Q: The target is an OmpA family protein from Vibrio parahaemolyticus, with this sequence: APVIIDEAPVIEPEPQTVTTTQMVSLSAESLFGFDSSELTYNADLESLAEQLTQYSEDKVQIVGHTDSTGPEAYNQRLSERRAQAVADYLKRMGIAESRLSVEGQGESHPIASNDTAEGRAQNRRVEVVFDTTVEETQPVTTPSGAEE

The starting minibinder is: SEESIVEALVRNLSEFEELSEVLKRKVSNPEFQRKLERVERRLRRMRRSGRASKEEKEEVFDELFDLLNSIEDPEDRHEQFARLMKIIEREAKR

Backbone model:
């Protein structure tokens, strides 16, 4: 009787990729101190740069934010300059410019109340949003016979 | 707009200069004081000539608000922004 060949083509495992979106929020005071848009040393930003070099093709979105103090037009430009300063730092650390997008949102996206000092401090921030894509290999299951 | 804010400051120059003197006494940083004095000179020139390009107004706007944003204490900074905005919004009665 003919043998039924039920073997599907042997397909080498295709790499599976898992993409996770991460966001790191860095306070404006920690990034700029009392300067409006010139970066000061920041260990968290340095660590982020090191992390981002591990994902050489993934996009990085840099979004600046302010509190509601002052004119909206000024806050929009301030947030853009602050985001750009972070992007320029990342480029110096080796992150390809093609990976980076820079936005300012001014005061339009608060995460805390602008009516309190504490809330305003939280709103003054730069958010760095990026994907991490890693390959996942499936284990190969092989039936084994016992050896002696 | 940036232009309208600068125009309001030029119209209300004496009030701005009073605020500027308060700021110079509160902020001892010489660079802050020099930059603030430069803003004052630019506004006075605009007042005298009655003319300023859009670019000149935008430059003064950015320079002034960058100075205010450089005030070290965030809550003092917030208060000084509020005082400046009152000068700009002089449409309301006392």
């Amino acid at each position: 009787a003919p043998v039924i060949i039920d073997e599907a083509p042997v397909i080498e495992p295709e790499p599976q990729t898992v993409t996770t979106t991460q966001m790191v929020s860095l306070s404006a005071e920690s990034l700029f101190g009392f300067d409006s848009s010139e970066l000061t040393y920041n260990a968290d930003l340095e660590s982020l740069a090191e992390q981002l070099t591990q994902y050489s093709e993934d996009k990085v979105q840099i979004v600046g934010h302010t509190d509601s103090t002052g004119p909206e037009a000024y806050n929009q430009r301030l947030s853009e300059r602050r985001a750009q300063a972070v992007a320029d730092y990342l480029k110096r650390m080796g992150i390809a410019e093609s990976r980076l997008s820079v936005e300012g949102q001014g005061e339009s996206h608060p995460i805390a109340s602008n009516d309190t000092a504490e809330g305003r401090a939280q709103n003054r921030r730069v958010e760095v949003v990026f994907d991490t894509t890693v390959e996942e290999t499936q284990p190969v299951t092989t039936p084994s016979g016992a050896e002696e | 707009s940036e232009e309208s804010i600068v125009e309001a400051l030029v119209r209300n120059l004496s009030e701005f200069e009073e605020l500027s003197e308060v700021l110079k006494r509160k902020v001892s940083n010489p660079e802050f004081q020099r930059k603030l004095e430069r803003v004052e000179r630019r506004l006075r020139r605009m007042r005298r000539s009655g003319r300023a390009s859009k670019e000149e107004k935008e430059e003064v706007f950015d320079e002034l608000f960058d100075l205010l944003n450089s005030i070290e204490d965030p809550e003092d900074r917030h208060e000084q922004f509020a005082r400046l905005m009152k000068i700009i919004e002089r449409e309301a009665k006392r």

A: All structures and outcomes here are computed predictions, not laboratory measurements.

Q: With the starting design as the template, what does Pro74→Tyr do?

A: It gives a predicted loss. The proline, in binder helix 5, only grazes target Glu29 and Arg124. With tyrosine the binder cannot be placed reliably, so the cause is unclear.

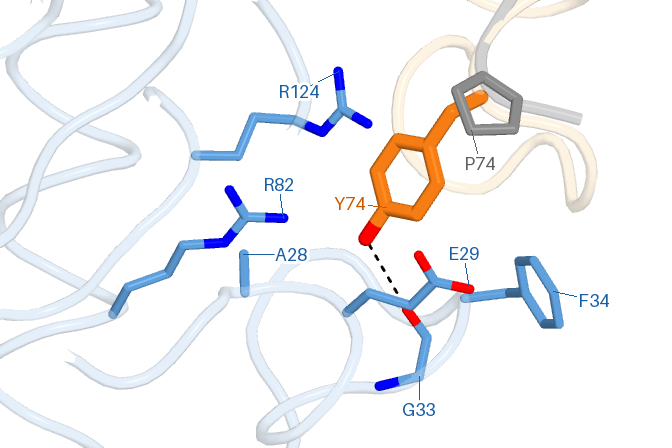
Pro74→Tyr near target Glu29 and Arg124, with the old side chain gray, the new one orange and target residues blue. Dashes in these pictures mark polar contacts in a single prediction; the text follows the consensus of the predictions, so the two can differ.

Q: What about Glu72→Tyr, in the loop before helix 5?

A: That is also a predicted loss. The glutamate rests against target Phe34. A second aromatic ring might seem a natural partner, but the variant has no dependable pose.

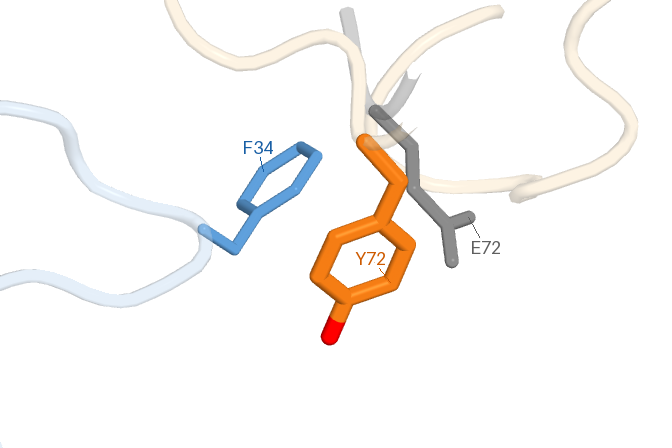
Glu72→Tyr beside target Phe34.

Q: How do Phe61→Tyr, Asn69→Thr and Pro74→Lys fare together?

A: They bring a large predicted loss. In the template's helix 4, Phe61 lies against target Pro71, Tyr74 and Arg77, and binder Asn69 meets the same tyrosine. The variant's placement is uncertain, and no single mutation can be blamed.

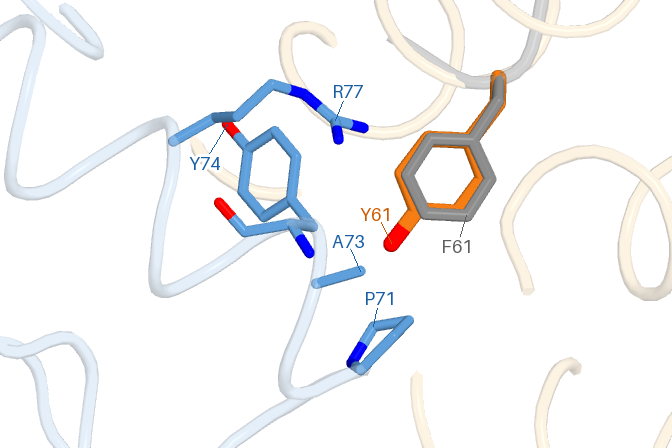
Phe61→Tyr, overlaid on the template's pose, with target Pro71, Tyr74 and Arg77.

Q: And Glu2→Lys, Asp66→Leu and Glu75→Lys?

A: Again the predicted loss is large. These three acidic residues form salt bridges with target Arg77, Arg81 and Arg120, respectively. No reliable pose emerges, plausibly because one negative charge is removed and two are reversed opposite arginines.

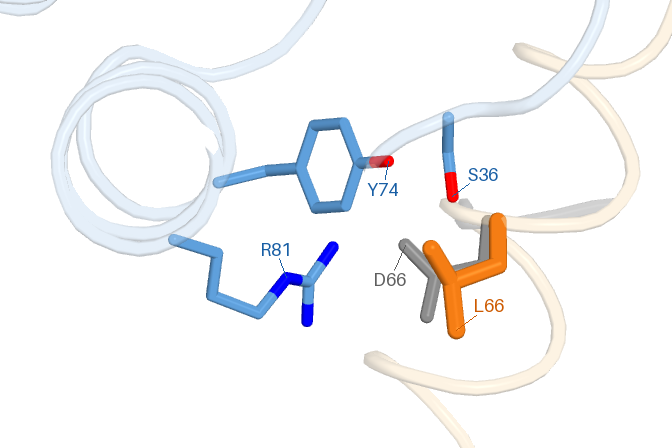
Asp66→Leu, overlaid on the template's pose, with target Ser36, Tyr74 and Arg81.

Q: What happens with Phe81→Glu in helix 5?

A: A large predicted loss follows. The ring covers target loop residues Thr69, Gly70 and Pro71. The new arrangement is uncertain, but burying a carboxylate against this uncharged stretch is probably costly.

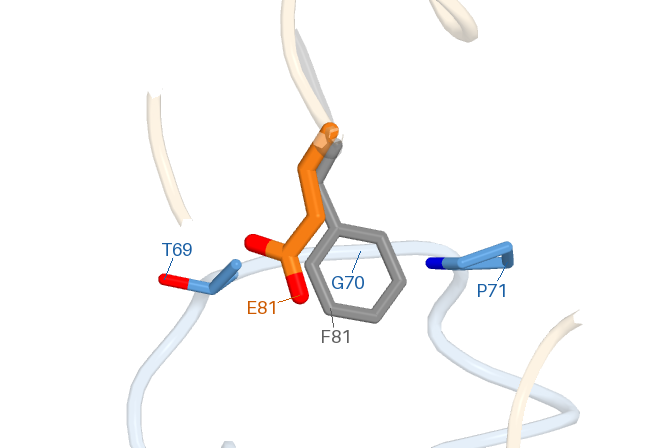
Phe81→Glu, overlaid on the template's pose, with target Thr69, Gly70 and Pro71.

Q: Back in the binder's loop, how does Glu72→Leu do?

A: It comes out as a predicted loss. Leucine fails to keep the glutamate's contact with target Phe34. Taken with the tyrosine trial, this suggests that a more hydrophobic side chain is no advantage here.

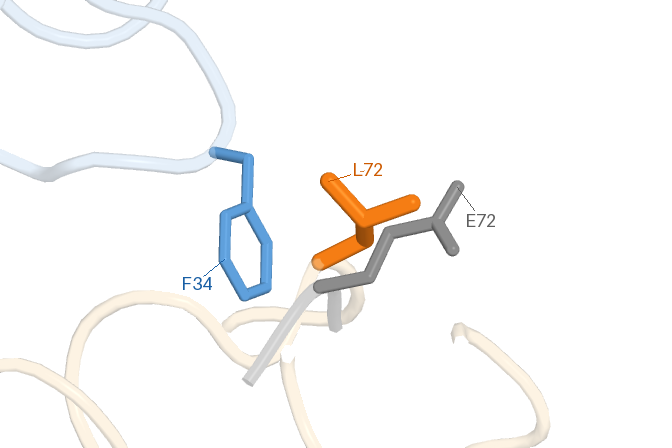
Glu72→Leu beside target Phe34.

Q: What does the binder's Arg77→Ile do?

A: It causes a large predicted loss. This helix 5 arginine sits near target Arg124, so removing its charge might be expected to ease repulsion. Instead the binder has no trustworthy placement, which that contact does not explain.

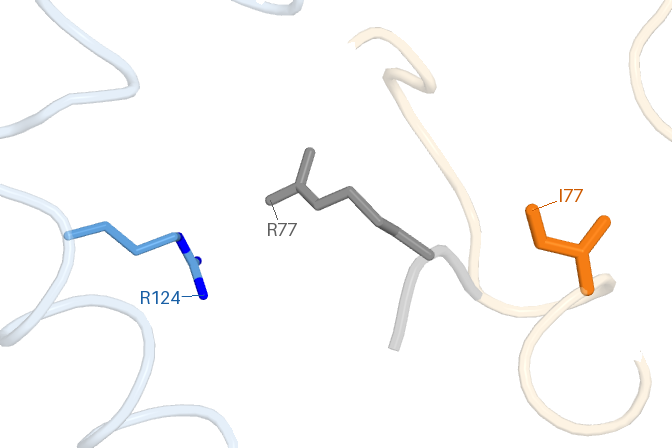
Binder Arg77→Ile, overlaid on the template's pose, with target Arg124.

Q: And Met85→Trp, farther along that helix?

A: The result is a predicted loss. Methionine touches target Pro71. The rigid, bulky indole may fit poorly there, though there is no firm pose to confirm it.

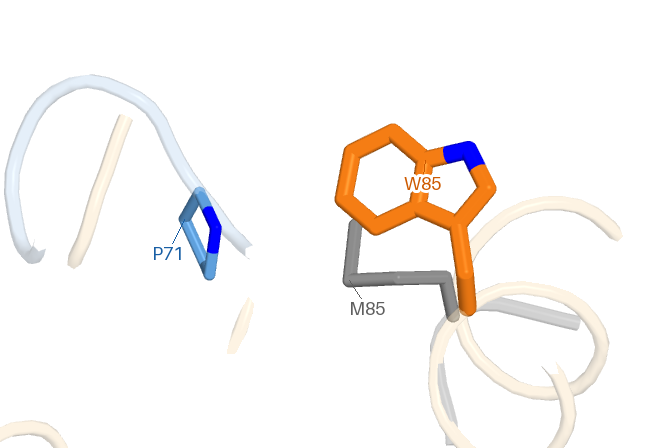
Met85→Trp beside target Pro71.

Q: What comes of combining Glu2→Val, Lys57→Ile and Gln80→Ile?

A: The trio produces a large predicted loss. Valine cannot keep Glu2's salt bridge to target Arg77, while binder Lys57 and Gln80 have no consistent target contact to lose. The bridge is a suspect, but the pose is uncertain and the mutations are not separated.

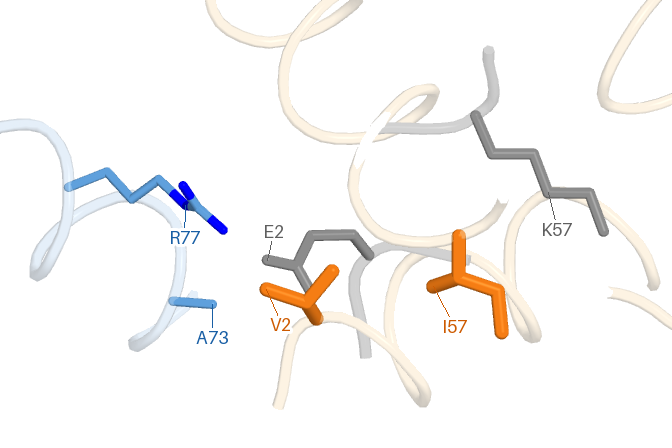
Glu2→Val and Lys57→Ile, with target Ala73 and Arg77.

Q: How does Phe81→Met compare with the template?

A: It is a predicted gain, and this variant becomes the template. Methionine keeps the contacts with target Thr69 and Gly70 but not Pro71, and binder Phe61 loses touch with target Arg77. A flexible side chain may follow the loop more comfortably, although the contacts alone do not explain the gain.

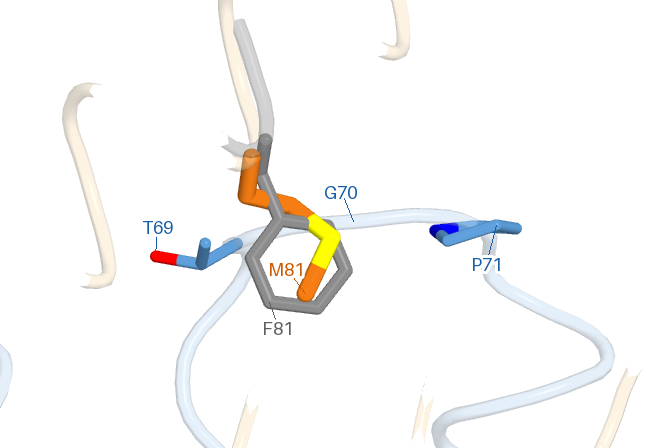
Phe81→Met with target Thr69, Gly70 and Pro71.

Q: What does Pro74→Tyr do on this template?

A: The prediction is essentially unchanged, so proline stays. Tyrosine presses against target Glu29 and Arg124, which proline only brushes, and hydrogen-bonds to the backbone of target Gly33. Meanwhile binder Arg77 trades a salt bridge with target Glu29 for a hydrogen bond to the target's Phe34 backbone, and lies near target Arg82 instead of Arg124. These changes may cancel out. The same mutation gives a loss on the starting design, so context matters.

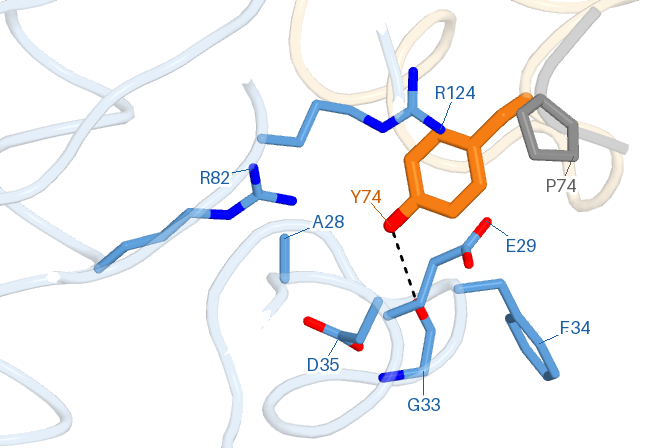
Pro74→Tyr with target Glu29, Gly33, Phe34, Arg82 and Arg124.

Q: And Pro74→Asp?

A: This yields a predicted gain and joins the template. In place of proline's glancing contacts, aspartate forms salt bridges with target Arg120 and Arg124 and touches target Ala117. Pairing with both arginines apparently outweighs the nearby negative charge of target Asp67 and the loss of binder Arg77's bridge to target Glu29.

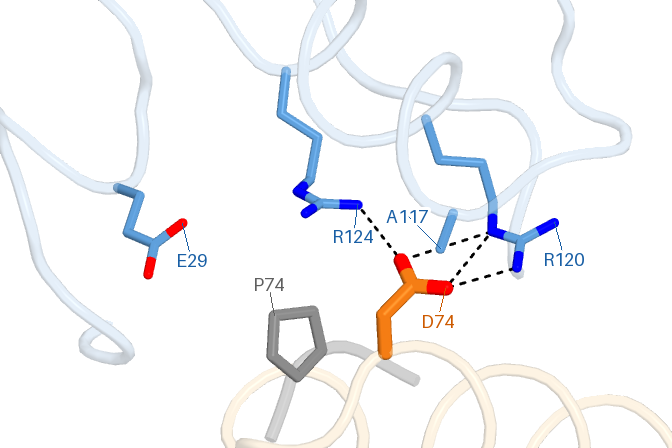
Pro74→Asp with target Glu29, Ala117, Arg120 and Arg124.

Q: What about Phe65→Tyr, Ser70→Gln and Arg77→Ile in one trial?

A: They lead to a large predicted loss. Binder Phe65 sits against target Pro71 and Tyr74, while binder Ser70 skims target Phe34. The variant cannot be positioned with confidence. Arg77→Ile is damaging alone on the starting design and may suffice here, so the other two cannot be judged.

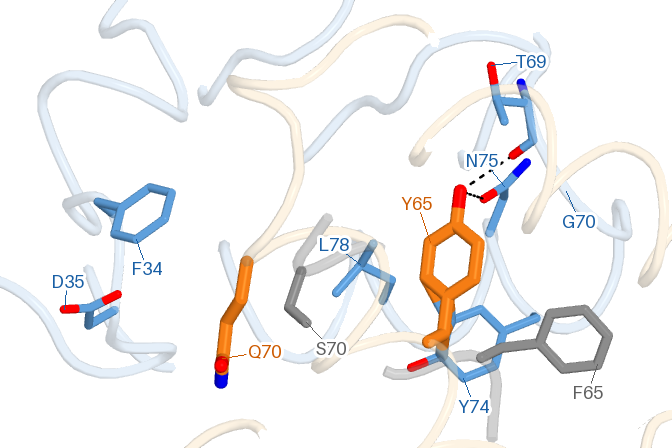
Phe65→Tyr and Ser70→Gln, with target residues including Phe34 and Tyr74.

Q: How do Glu2→Ile, Asp66→Glu and Met85→Ala turn out?

A: They amount to a predicted loss. Isoleucine still touches target Ala73 and Arg77 but forms no salt bridge. Glutamate at 66 keeps the bonds to target Tyr74 and Arg81 and hydrogen-bonds to target Ser36, yet approaches the negative target Asp35. Alanine no longer reaches target Pro71, and binder Glu72 leaves target Phe34. Any of these costs could contribute.

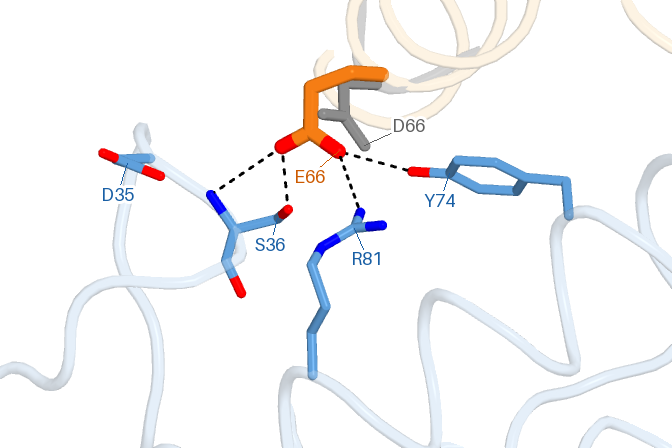
Asp66→Glu with target Asp35, Ser36, Tyr74 and Arg81.

Q: What is the effect of Arg90→Glu in helix 5?

A: It is predicted to be neutral and is not kept. Neither side chain makes lasting contact with the target, which probably explains why reversing the charge matters so little.

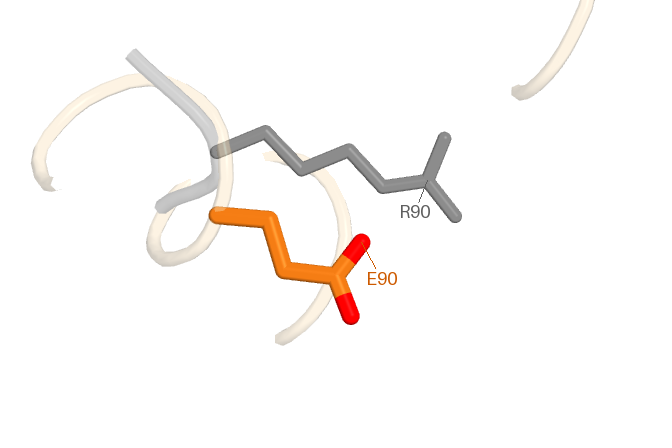
Arg90→Glu, with no target residue close enough to draw.

Q: And Ser4→Glu, Glu18→Arg and Asp62→Phe?

A: Together they give a predicted gain, and all three enter the template. In helix 4, position 62 exchanges a salt bridge with target Arg77 for packing against that arginine and target Tyr74. Binder Glu2 also loses its contact and bridge with that arginine. Binder positions 4 and 18 have no persistent target contact before or after, so the new ring is the likeliest contributor, though no trial isolates it.

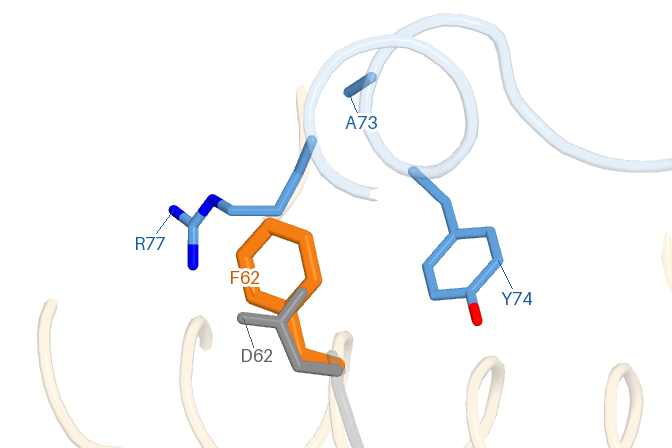
Asp62→Phe with target Ala73, Tyr74 and Arg77.

Q: What does Met81→Leu do?

A: It registers a predicted loss, so methionine stays. Leucine touches target Thr69 but misses Gly70, and binder Glu2 loses contact with target Ala73. The branched side chain may lack methionine's reach along the loop.

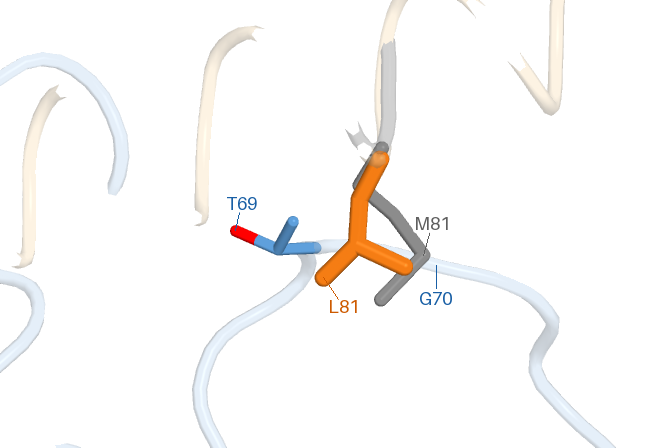
Met81→Leu with target Thr69 and Gly70.

Q: Which design is best overall?

A: The one carrying Ser4→Glu, Glu18→Arg, Asp62→Phe, Pro74→Asp and Phe81→Met. It shows a large predicted gain over the start and a confidently modelled interface. Its sequence is: SEEEIVEALVRNLSEFERLSEVLKRKVSNPEFQRKLERVERRLRRMRRSGRASKEEKEEVFFELFDLLNSIEDDEDRHEQMARLMKIIEREAKR

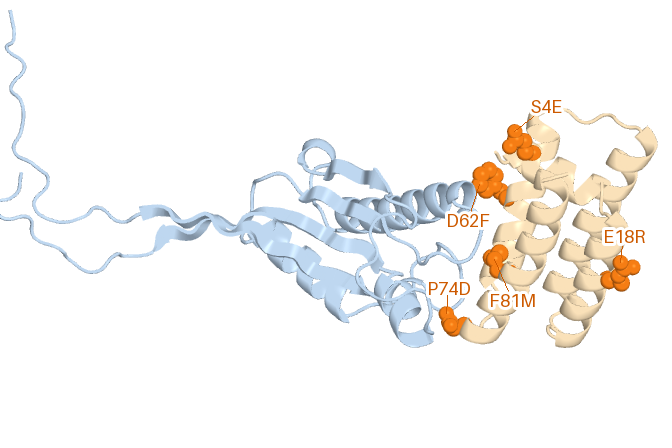
The final complex, with the target pale blue, the binder pale orange and side chains that differ from the start as orange spheres.

Q: What does this target want from a binder?

A: The predictions favor a hydrophobic center flanked by acidic residues. Binder Phe61, Phe62 and Phe65 gather around target Tyr74, while binder Ile5, Phe61, Phe65 and Met85 cover target Pro71. Binder His78 hydrogen-bonds to target Thr69, and flexible, nonpolar Met81 lies along the same loop, where it is preferred to phenylalanine, leucine and especially glutamate.

Around that center, binder Asp66 pairs with target Arg81, binder Glu75 with target Arg120, and binder Asp74 with target Arg120 and Arg124. Not every salt bridge seems essential, since the best design meets target Arg77 with an aromatic ring instead.

The predictions disfavor stripping several acidic contacts at once, replacing binder Glu72 with leucine or tyrosine, and enlarging Met85 to tryptophan. They also favor keeping binder Arg77 over isoleucine, despite its positively charged neighbor on the target.